Student: One leucine, on a strand of this IS200/IS605 family transposase from bacteria, meets side chains from two helices of the starting minibinder.

The target is: MELDASPEKAQETLPQTCGNIVAHLIFSTKGREPLIRPEIRADLFAYLGGIIREMRGTALIINGTADHVHVLARIRPAHSAAQIARVIKTNSSRWVHEKGHIKFAWQAGYGVFSVSESNVGSVTKYIAAQEAHHQKHSFQEEFLAFLKKNNVAYDERYIWD

The starting binder is: DLLEKINANPKAKFYYEVYKNLERGKKLRKKHALEEDKEELDKLYNGALKEVYEEMMKALAAQ

Here is the predicted structure of the unmutated complex.
Amino acid sequence: MELDASPEKAQETLPQTCGNIVAHLIFSTKGREPLIRPEIRADLFAYLGGIIREMRGTALIINGTADHVHVLARIRPAHSAAQIARVIKTNSSRWVHEKGHIKFAWQAGYGVFSVSESNVGSVTKYIAAQEAHHQKHSFQEEFLAFLKKNNVAYDERYIWD
Amino acid sequence: DLLEKINANPKAKFYYEVYKNLERGKKLRKKHALEEDKEELDKLYNGALKEVYEEMMKALAAQ
């Protein structure tokens, strides 16, 4: 029996990637300097979301304080968390510089944590509460708590670079 | 009025601030989203807004 490349056969040979990857990315300004001023904050968050959209991801919520940002996003299986973090940090830093803030810089590193679909709502609410949360707690306290909660080992000499 | 009751209740005030941040975030995310993503964002934000509103009202009722 002969097999041909009918339209039905062609569709059966075009596999689809099935995936649901939600990442919670966290990173600070270099030295935790208070560089994310209120005046630029909404535009910066829009720019970060736009980059994620151009990478065919979906930014669910982006929020933060003067010294750090949280990004919750769906990412495509074809992209790594490292690629997403590098692209959004590099392009947003350039964009902020183009707006005249030449001292702006992100830390070199970042945190990334997977988020199950059942937790997306809870993480969204947590991210929406960033300003209230950090009235009493530093970014460092928050980040270390995330590392411990997610069983991530770290080296104190390099974690804040 | 209601706003005065919220400001006098620290727990309710916390949820009110979260509620406002979610409303602002919904607008921003939807403005720049692909059309195919807007229904998902609506479901996420409307669900979170409802839950936060309910917590705020519970805080006011417990006062």

Tutor: That is target L60, in a site made of strands and helices. Every structure and binding effect we discuss is predicted; none is measured.

Student: Binder A48, in helix 3, rests against target K125. How does the A48V variant bind compared with the start?

Tutor: It is predicted to bind more tightly and becomes the incumbent, our best design so far. Valine reaches target G121 and T124 as well as K125, although binder L44 loses touch with T124. The branched side chain probably fills space that alanine leaves empty.

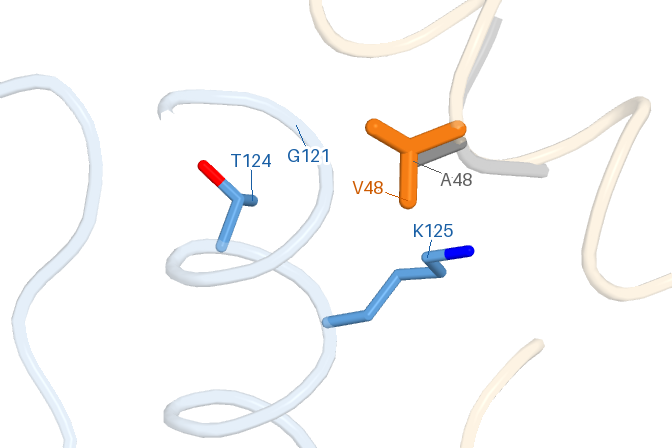
A48V is shown with target G121, T124 and K125, with the old side chain gray, the new one orange and target residues blue. In every panel, a dashed line is a polar contact in that particular model; the discussion ignores those that don't recur across predictions.

Student: Binder F14, in helix 2, touches target A129 and A132. In helix 3, L44 touches target L60 and V120, and V52 meets target K125. What is the impact of F14V/L44A/V52L?

Tutor: Strongly negative, by prediction, so the incumbent stays. No reliable bound arrangement emerges. Shrinking two hydrophobic side chains may remove needed packing, but their effects cannot be separated from that of V52L.

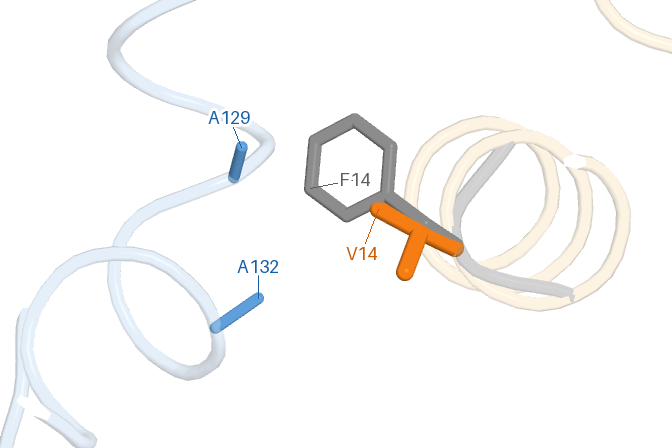
F14V, laid onto the incumbent's pose, is shown with target A129 and A132.

Student: Binder loop residue A33 grazes target R53, and E51 in helix 3 forms a salt bridge with target K125. Which way does A33S/E51L push binding?

Tutor: Sharply downward in the model, and neither is kept. The binder's placement becomes uncertain. Leucine cannot make that salt bridge, a plausible cost, though the serine may contribute.

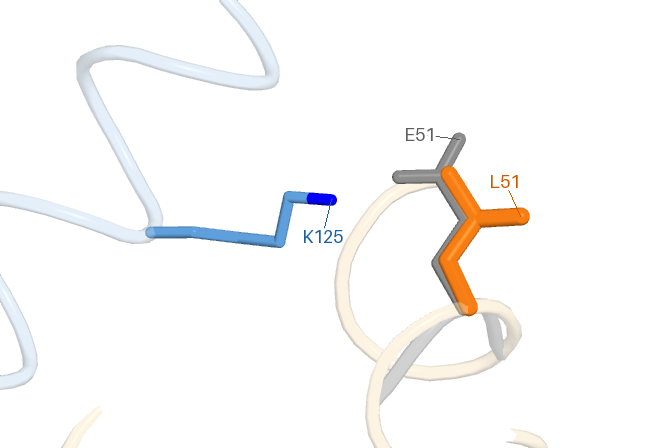
E51L, laid onto the incumbent's pose, is shown with target K125.

Student: Binder E40, in helix 3, forms a salt bridge with target R74. Is E40F likely to hurt?

Tutor: No, predicted binding stays about the same, so E40 remains. Phenylalanine lies against target L60, R74 and E117, while the binder's loop gains backbone hydrogen bonds to target R53 and T58. These gains may offset the lost charge pair.

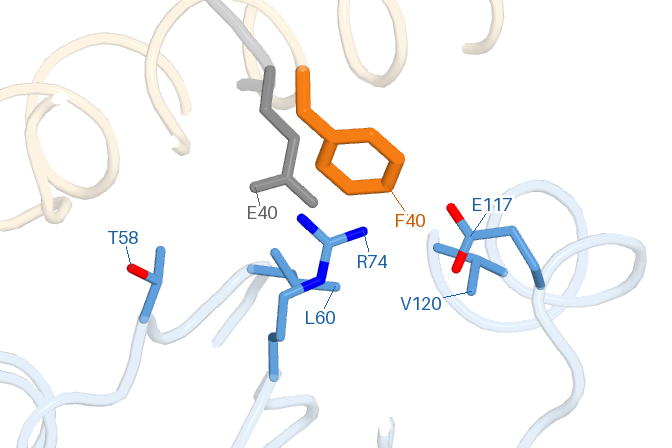
E40F is shown with target T58, L60, R74, E117 and V120.

Student: Binder L41 and Y45, in helix 3, both contact target L60, with Y45 hydrogen-bonding to its backbone. Binder A33 brushes target R53. Does A33Y/L41W/Y45W help, hurt or do neither?

Tutor: It hurts badly in the prediction and is dropped. There is no trustworthy complex to inspect, but three larger side chains may overcrowd the interface.

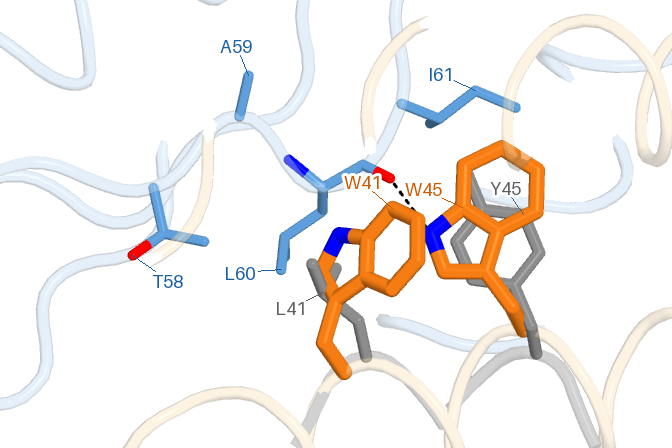
Y45W and L41W are shown with target T58, A59, L60 and I61.

Student: In binder helix 2, N21 hydrogen-bonds to the backbone of target A128, while G25 has no lasting contact. Would ordering N21S/G25K give me a better binder?

Tutor: Yes, a better one is predicted, and it becomes the incumbent. Serine keeps the hydrogen bond and nestles against target A128. Lysine lies along target I61 and N63, hydrogen-bonding to N63. Its reach may explain the gain, and replacing glycine may steady the helix, but neither substitution is tested alone.

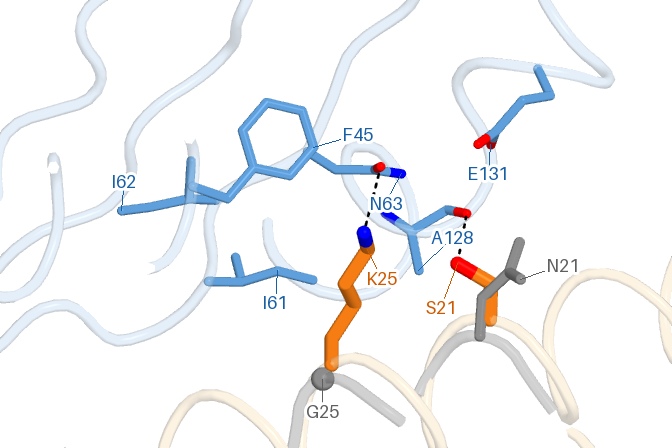
G25K and N21S are shown with target F45, I61, I62, N63, A128 and E131.

Student: Binder F14 still touches target A129 and A132, and L44 now meets target L60, V120 and T124. How does F14I/L44V compare with the incumbent?

Tutor: It is expected to bind far more weakly and is discarded. Isoleucine makes no consistent contact, valine retains only target V120, and binder E51 loses its salt bridge. The smaller side chains probably fall short of their partners.

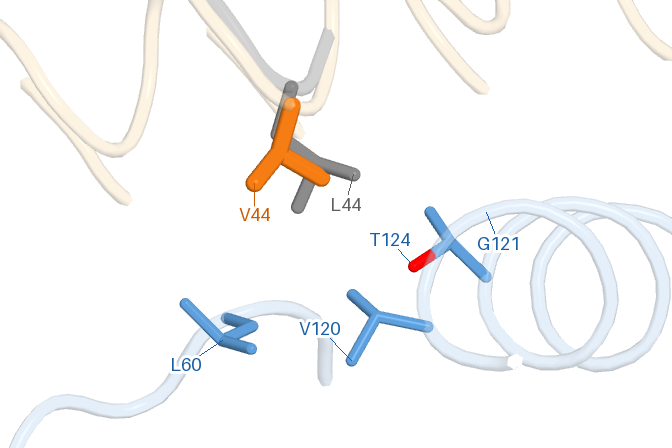
L44V is shown with target L60, V120, G121 and T124.

Student: Binder loop residue L34 leans on target R53, and L44 has those same partners. What impact does L34F/L44Y have?

Tutor: A very negative one, as computed, so both leucines stay. No dependable pose results. One possibility is that tyrosine is too bulky and polar for the space beside target L60 and V120, though L34F could share the blame.

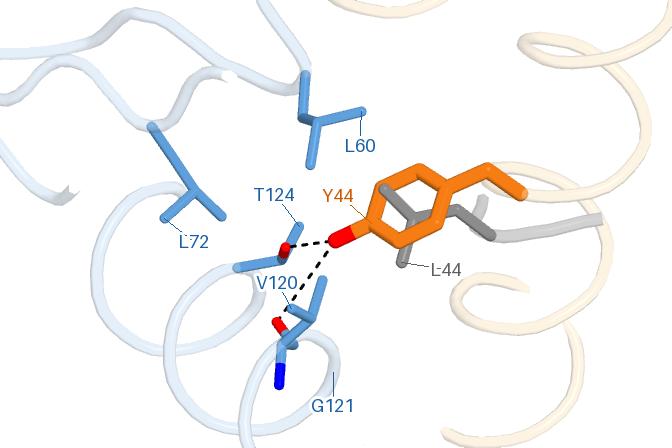
L44Y is shown with target L60, L72, V120, G121 and T124.

Student: Binder H32, in helix 2, touches target A46, and its backbone hydrogen-bonds to target R53. In which direction does H32V move binding?

Tutor: Nowhere much, by prediction, and the incumbent stands. Valine loses the A46 contact but keeps the hydrogen bond, which needs no particular side chain. The histidine ring seems dispensable.

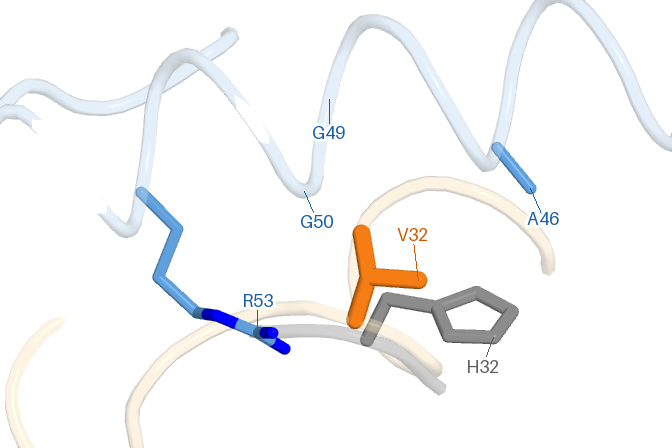
H32V is shown with target A46, G49, G50 and R53.

Student: Binder R29, in helix 2, hydrogen-bonds to the backbone of target F45 and touches target A59, L60 and I61. With binder F14 and H32 placed as before, is F14Y/R29A/H32V likely to hurt?

Tutor: No, it is predicted to help, and all three enter the incumbent. Tyrosine retains only target A132, alanine skims target A59 and L60, and valine meets target A46 and G49 while keeping its backbone bond. Binder K25 gains a hydrogen bond to the backbone of target I62, and binder L28 reaches target F45. Removing arginine may let helix 2 settle closer. H32V alone is neutral, but that does not tell us how the credit divides here.

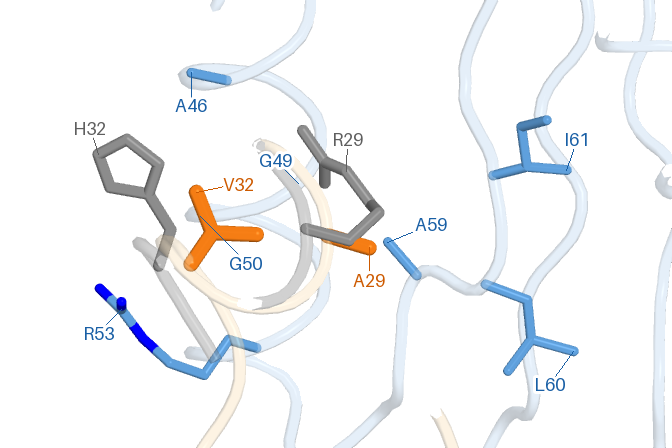
R29A and H32V are shown with target A46, G49, R53, A59 and L60.

Student: Binder L34 still rests on target R53. How do you rate L34G?

Tutor: Neutral in the model, and not adopted. Glycine hardly reaches R53, and binder V32 loses its backbone bond to that arginine, suggesting that these contacts add little.

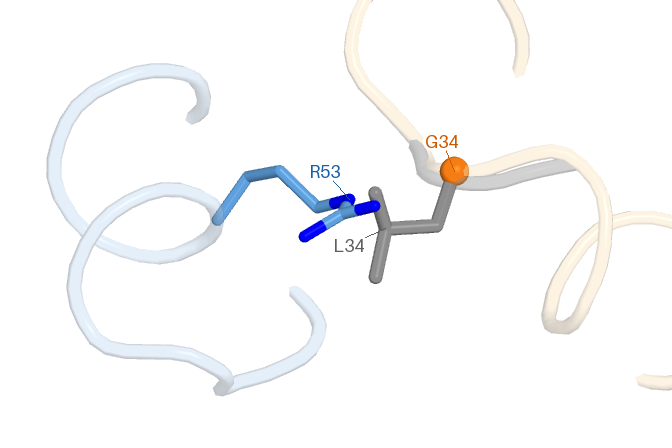
L34G is shown with target R53.

Student: At that same contact, would ordering L34K give me a better binder?

Tutor: No, an equivalent one is expected, so leucine stays. Lysine also lies against target R53 despite their like charges, perhaps using its hydrocarbon stem.

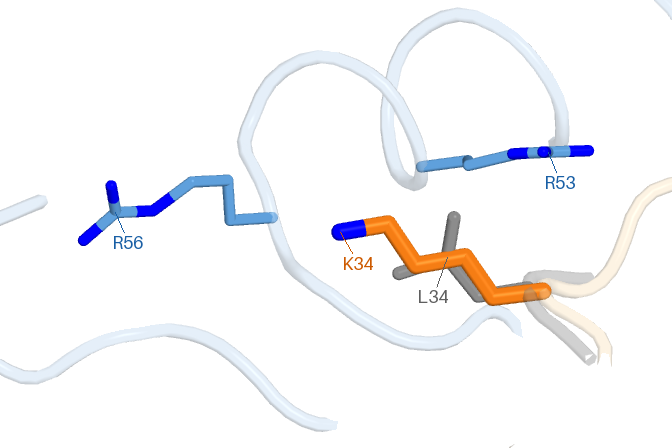
L34K is shown with target R53 and R56.

Student: Binder D37, in helix 3, hydrogen-bonds to target T58, Y45 bonds to the backbone of target L60, and A33 grazes target R53. How does A33G/D37L/Y45R bind?

Tutor: Far more weakly than the incumbent, by prediction, and it is set aside. Its position on the target is unresolved. A lost hydrogen bond, a charge beside target L60 or a looser loop could each contribute.

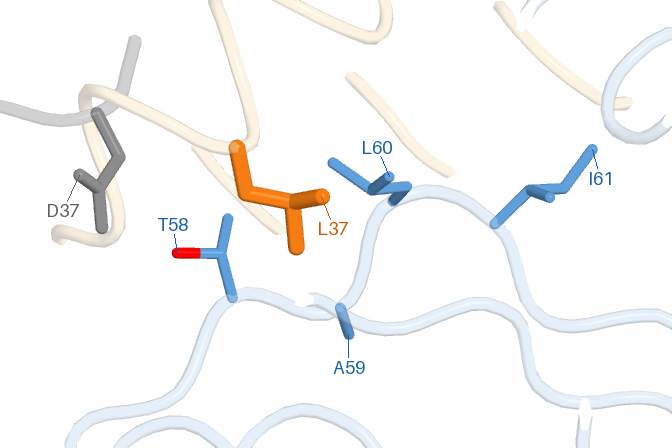
D37L, laid onto the incumbent's pose, is shown with target T58, A59, L60 and I61.

Student: Binder Y45 both touches target L60 and bonds to its backbone. What is the impact of Y45F alone?

Tutor: Most likely negligible, as computed, so tyrosine remains. Phenylalanine loses the bond but contacts target L60, I61 and T124. Either the hydroxyl matters little or the added packing compensates.

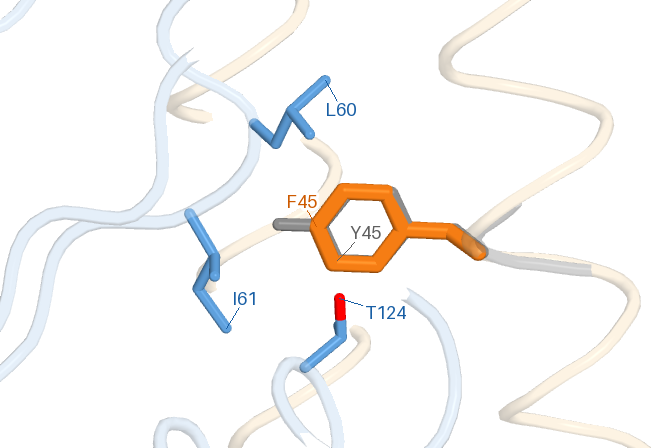
Y45F is shown with target L60, I61 and T124.

Student: Binder K25 lies along target I61, I62 and N63, hydrogen-bonding to I62 and N63, while A33 brushes target R53. Which way does K25E/A33I push binding?

Tutor: Steeply downward in the prediction, and neither is retained. Glutamate still touches target I61 and N63 but loses the hydrogen bonds, and isoleucine meets target T58. Glutamate cannot replace lysine as a hydrogen-bond donor, a likely cause, though A33I is not ruled out.

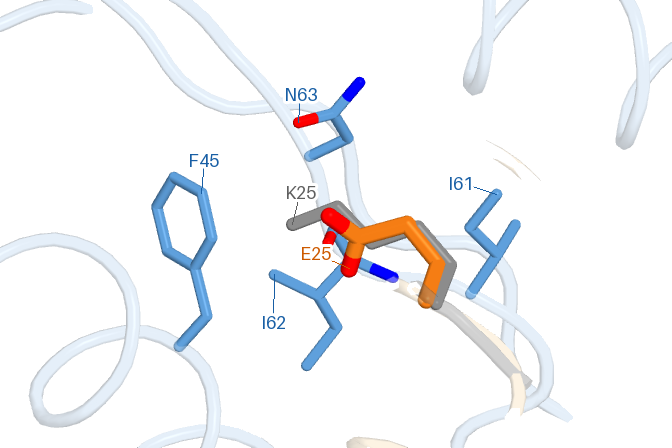
K25E is shown with target F45, I61, I62 and N63.

Student: Binder L22, in helix 2, sits against target A128. Is L22M likely to hurt?

Tutor: Yes, it is predicted to hurt, so leucine stays. Methionine touches target T124 as well as A128, while binder E40 loses its packing against target R74. These contacts do not clearly explain the decline.

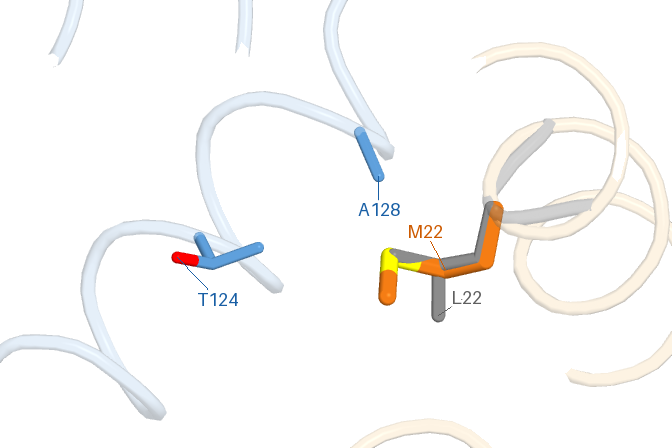
L22M is shown with target T124 and A128.

Student: In the incumbent, E40 keeps its salt bridge with target R74. Is E40Q helpful, harmful or neutral?

Tutor: Neutral by prediction, and not carried forward. Glutamine hydrogen-bonds to R74, and binder L41 gains contact with target T58. As with E40F, the negative charge appears replaceable.

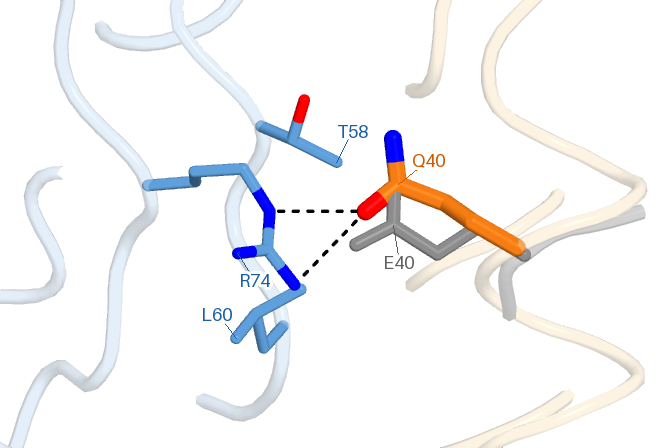
E40Q is shown with target T58, L60 and R74.

Student: Binder L22 contacts target A128, and A29 skims target A59 and L60. Would ordering L22A/A29K improve on the incumbent?

Tutor: No, a much worse binder is expected, and the incumbent holds. Alanine scarcely reaches target A128, and lysine only brushes target G49, A59 and L60. Binder K25 loses its bond to target I62. Binder R24 gains a salt bridge with target E131 and helix 3 adds packing, apparently too little to compensate for a poorer fit along helix 2.

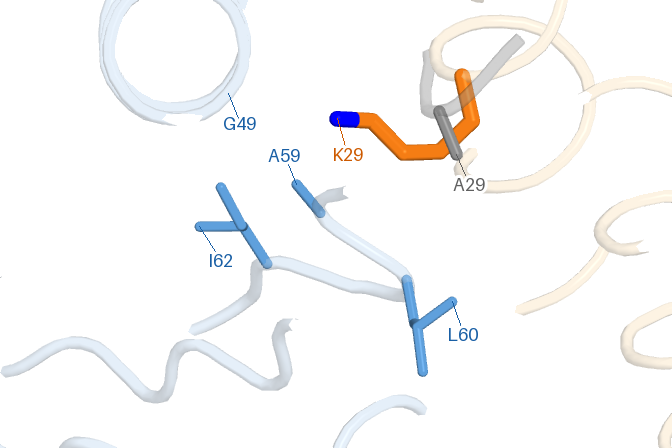
A29K is shown with target G49, A59, L60 and I62.

Student: With binder L22 on target A128 and V52 on target K125, how does L22Y/V52Y compare?

Tutor: Its modelled binding is far weaker, and it is rejected. Binder Y22 still meets target A128, but Y52 hardly reaches target K125. Binder Y14 and S21 lose their contacts, and E40 approaches the like-charged target E117. Despite new contacts from binder K25 and L44, the larger rings probably shift the helices unfavorably.

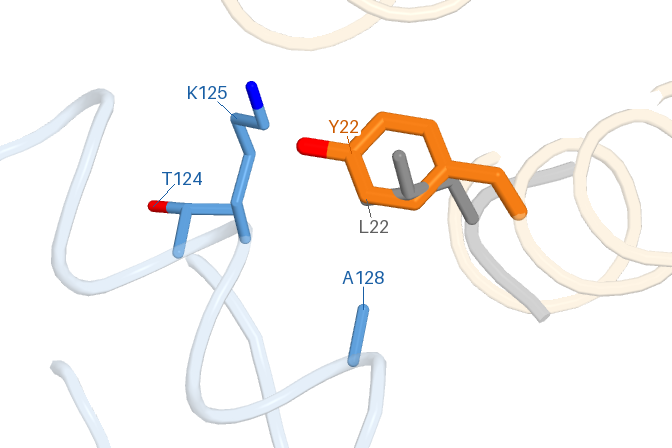
L22Y is shown with target T124, K125 and A128.

Student: Which design comes out best?

Tutor: The one carrying F14Y/N21S/G25K/R29A/H32V/A48V. It is predicted to bind far better than the start, with a confidently modelled interface.

Its sequence is: DLLEKINANPKAKYYYEVYKSLERKKKLAKKVALEEDKEELDKLYNGVLKEVYEEMMKALAAQ

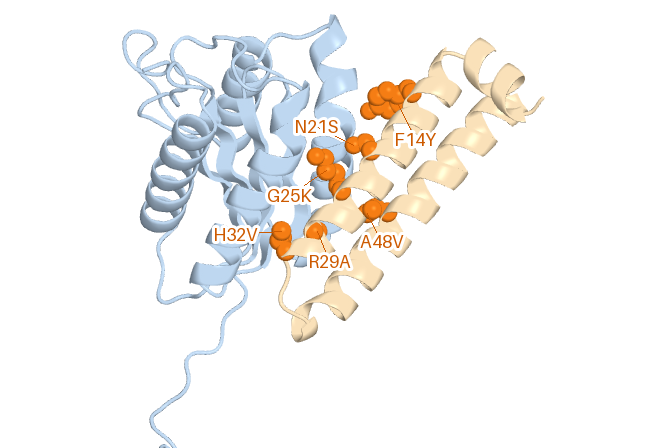
The final complex is shown with the target pale blue, the binder pale orange and side chains that differ from the start as orange spheres.

Student: What does this target want from a binder?

Tutor: The predictions favor two closely fitting helices. In binder helix 3, they favor valine at 48 against target G121 and K125, the only gain traced to a single substitution. Around target L60, they support binder leucines at 41 and 44 and tyrosine or phenylalanine at 45.

In helix 2, they favor leucine at 22 against target A128. Combined substitutions also point to lysine at 25 bonding to target I62 and N63, an aromatic ring at 14 near target A132, and compact side chains at 21, 29 and 32. Binder positions 34 and 40 tolerate varied single substitutions without predicted gain.

The predictions argue against replacing binder L22, resizing L44, crowding target L60 with tryptophans, making position 25 acidic, or trading binder D37 or E51 for leucine. Apart from L22M, those warnings rest on grouped substitutions, so the responsible residue remains uncertain.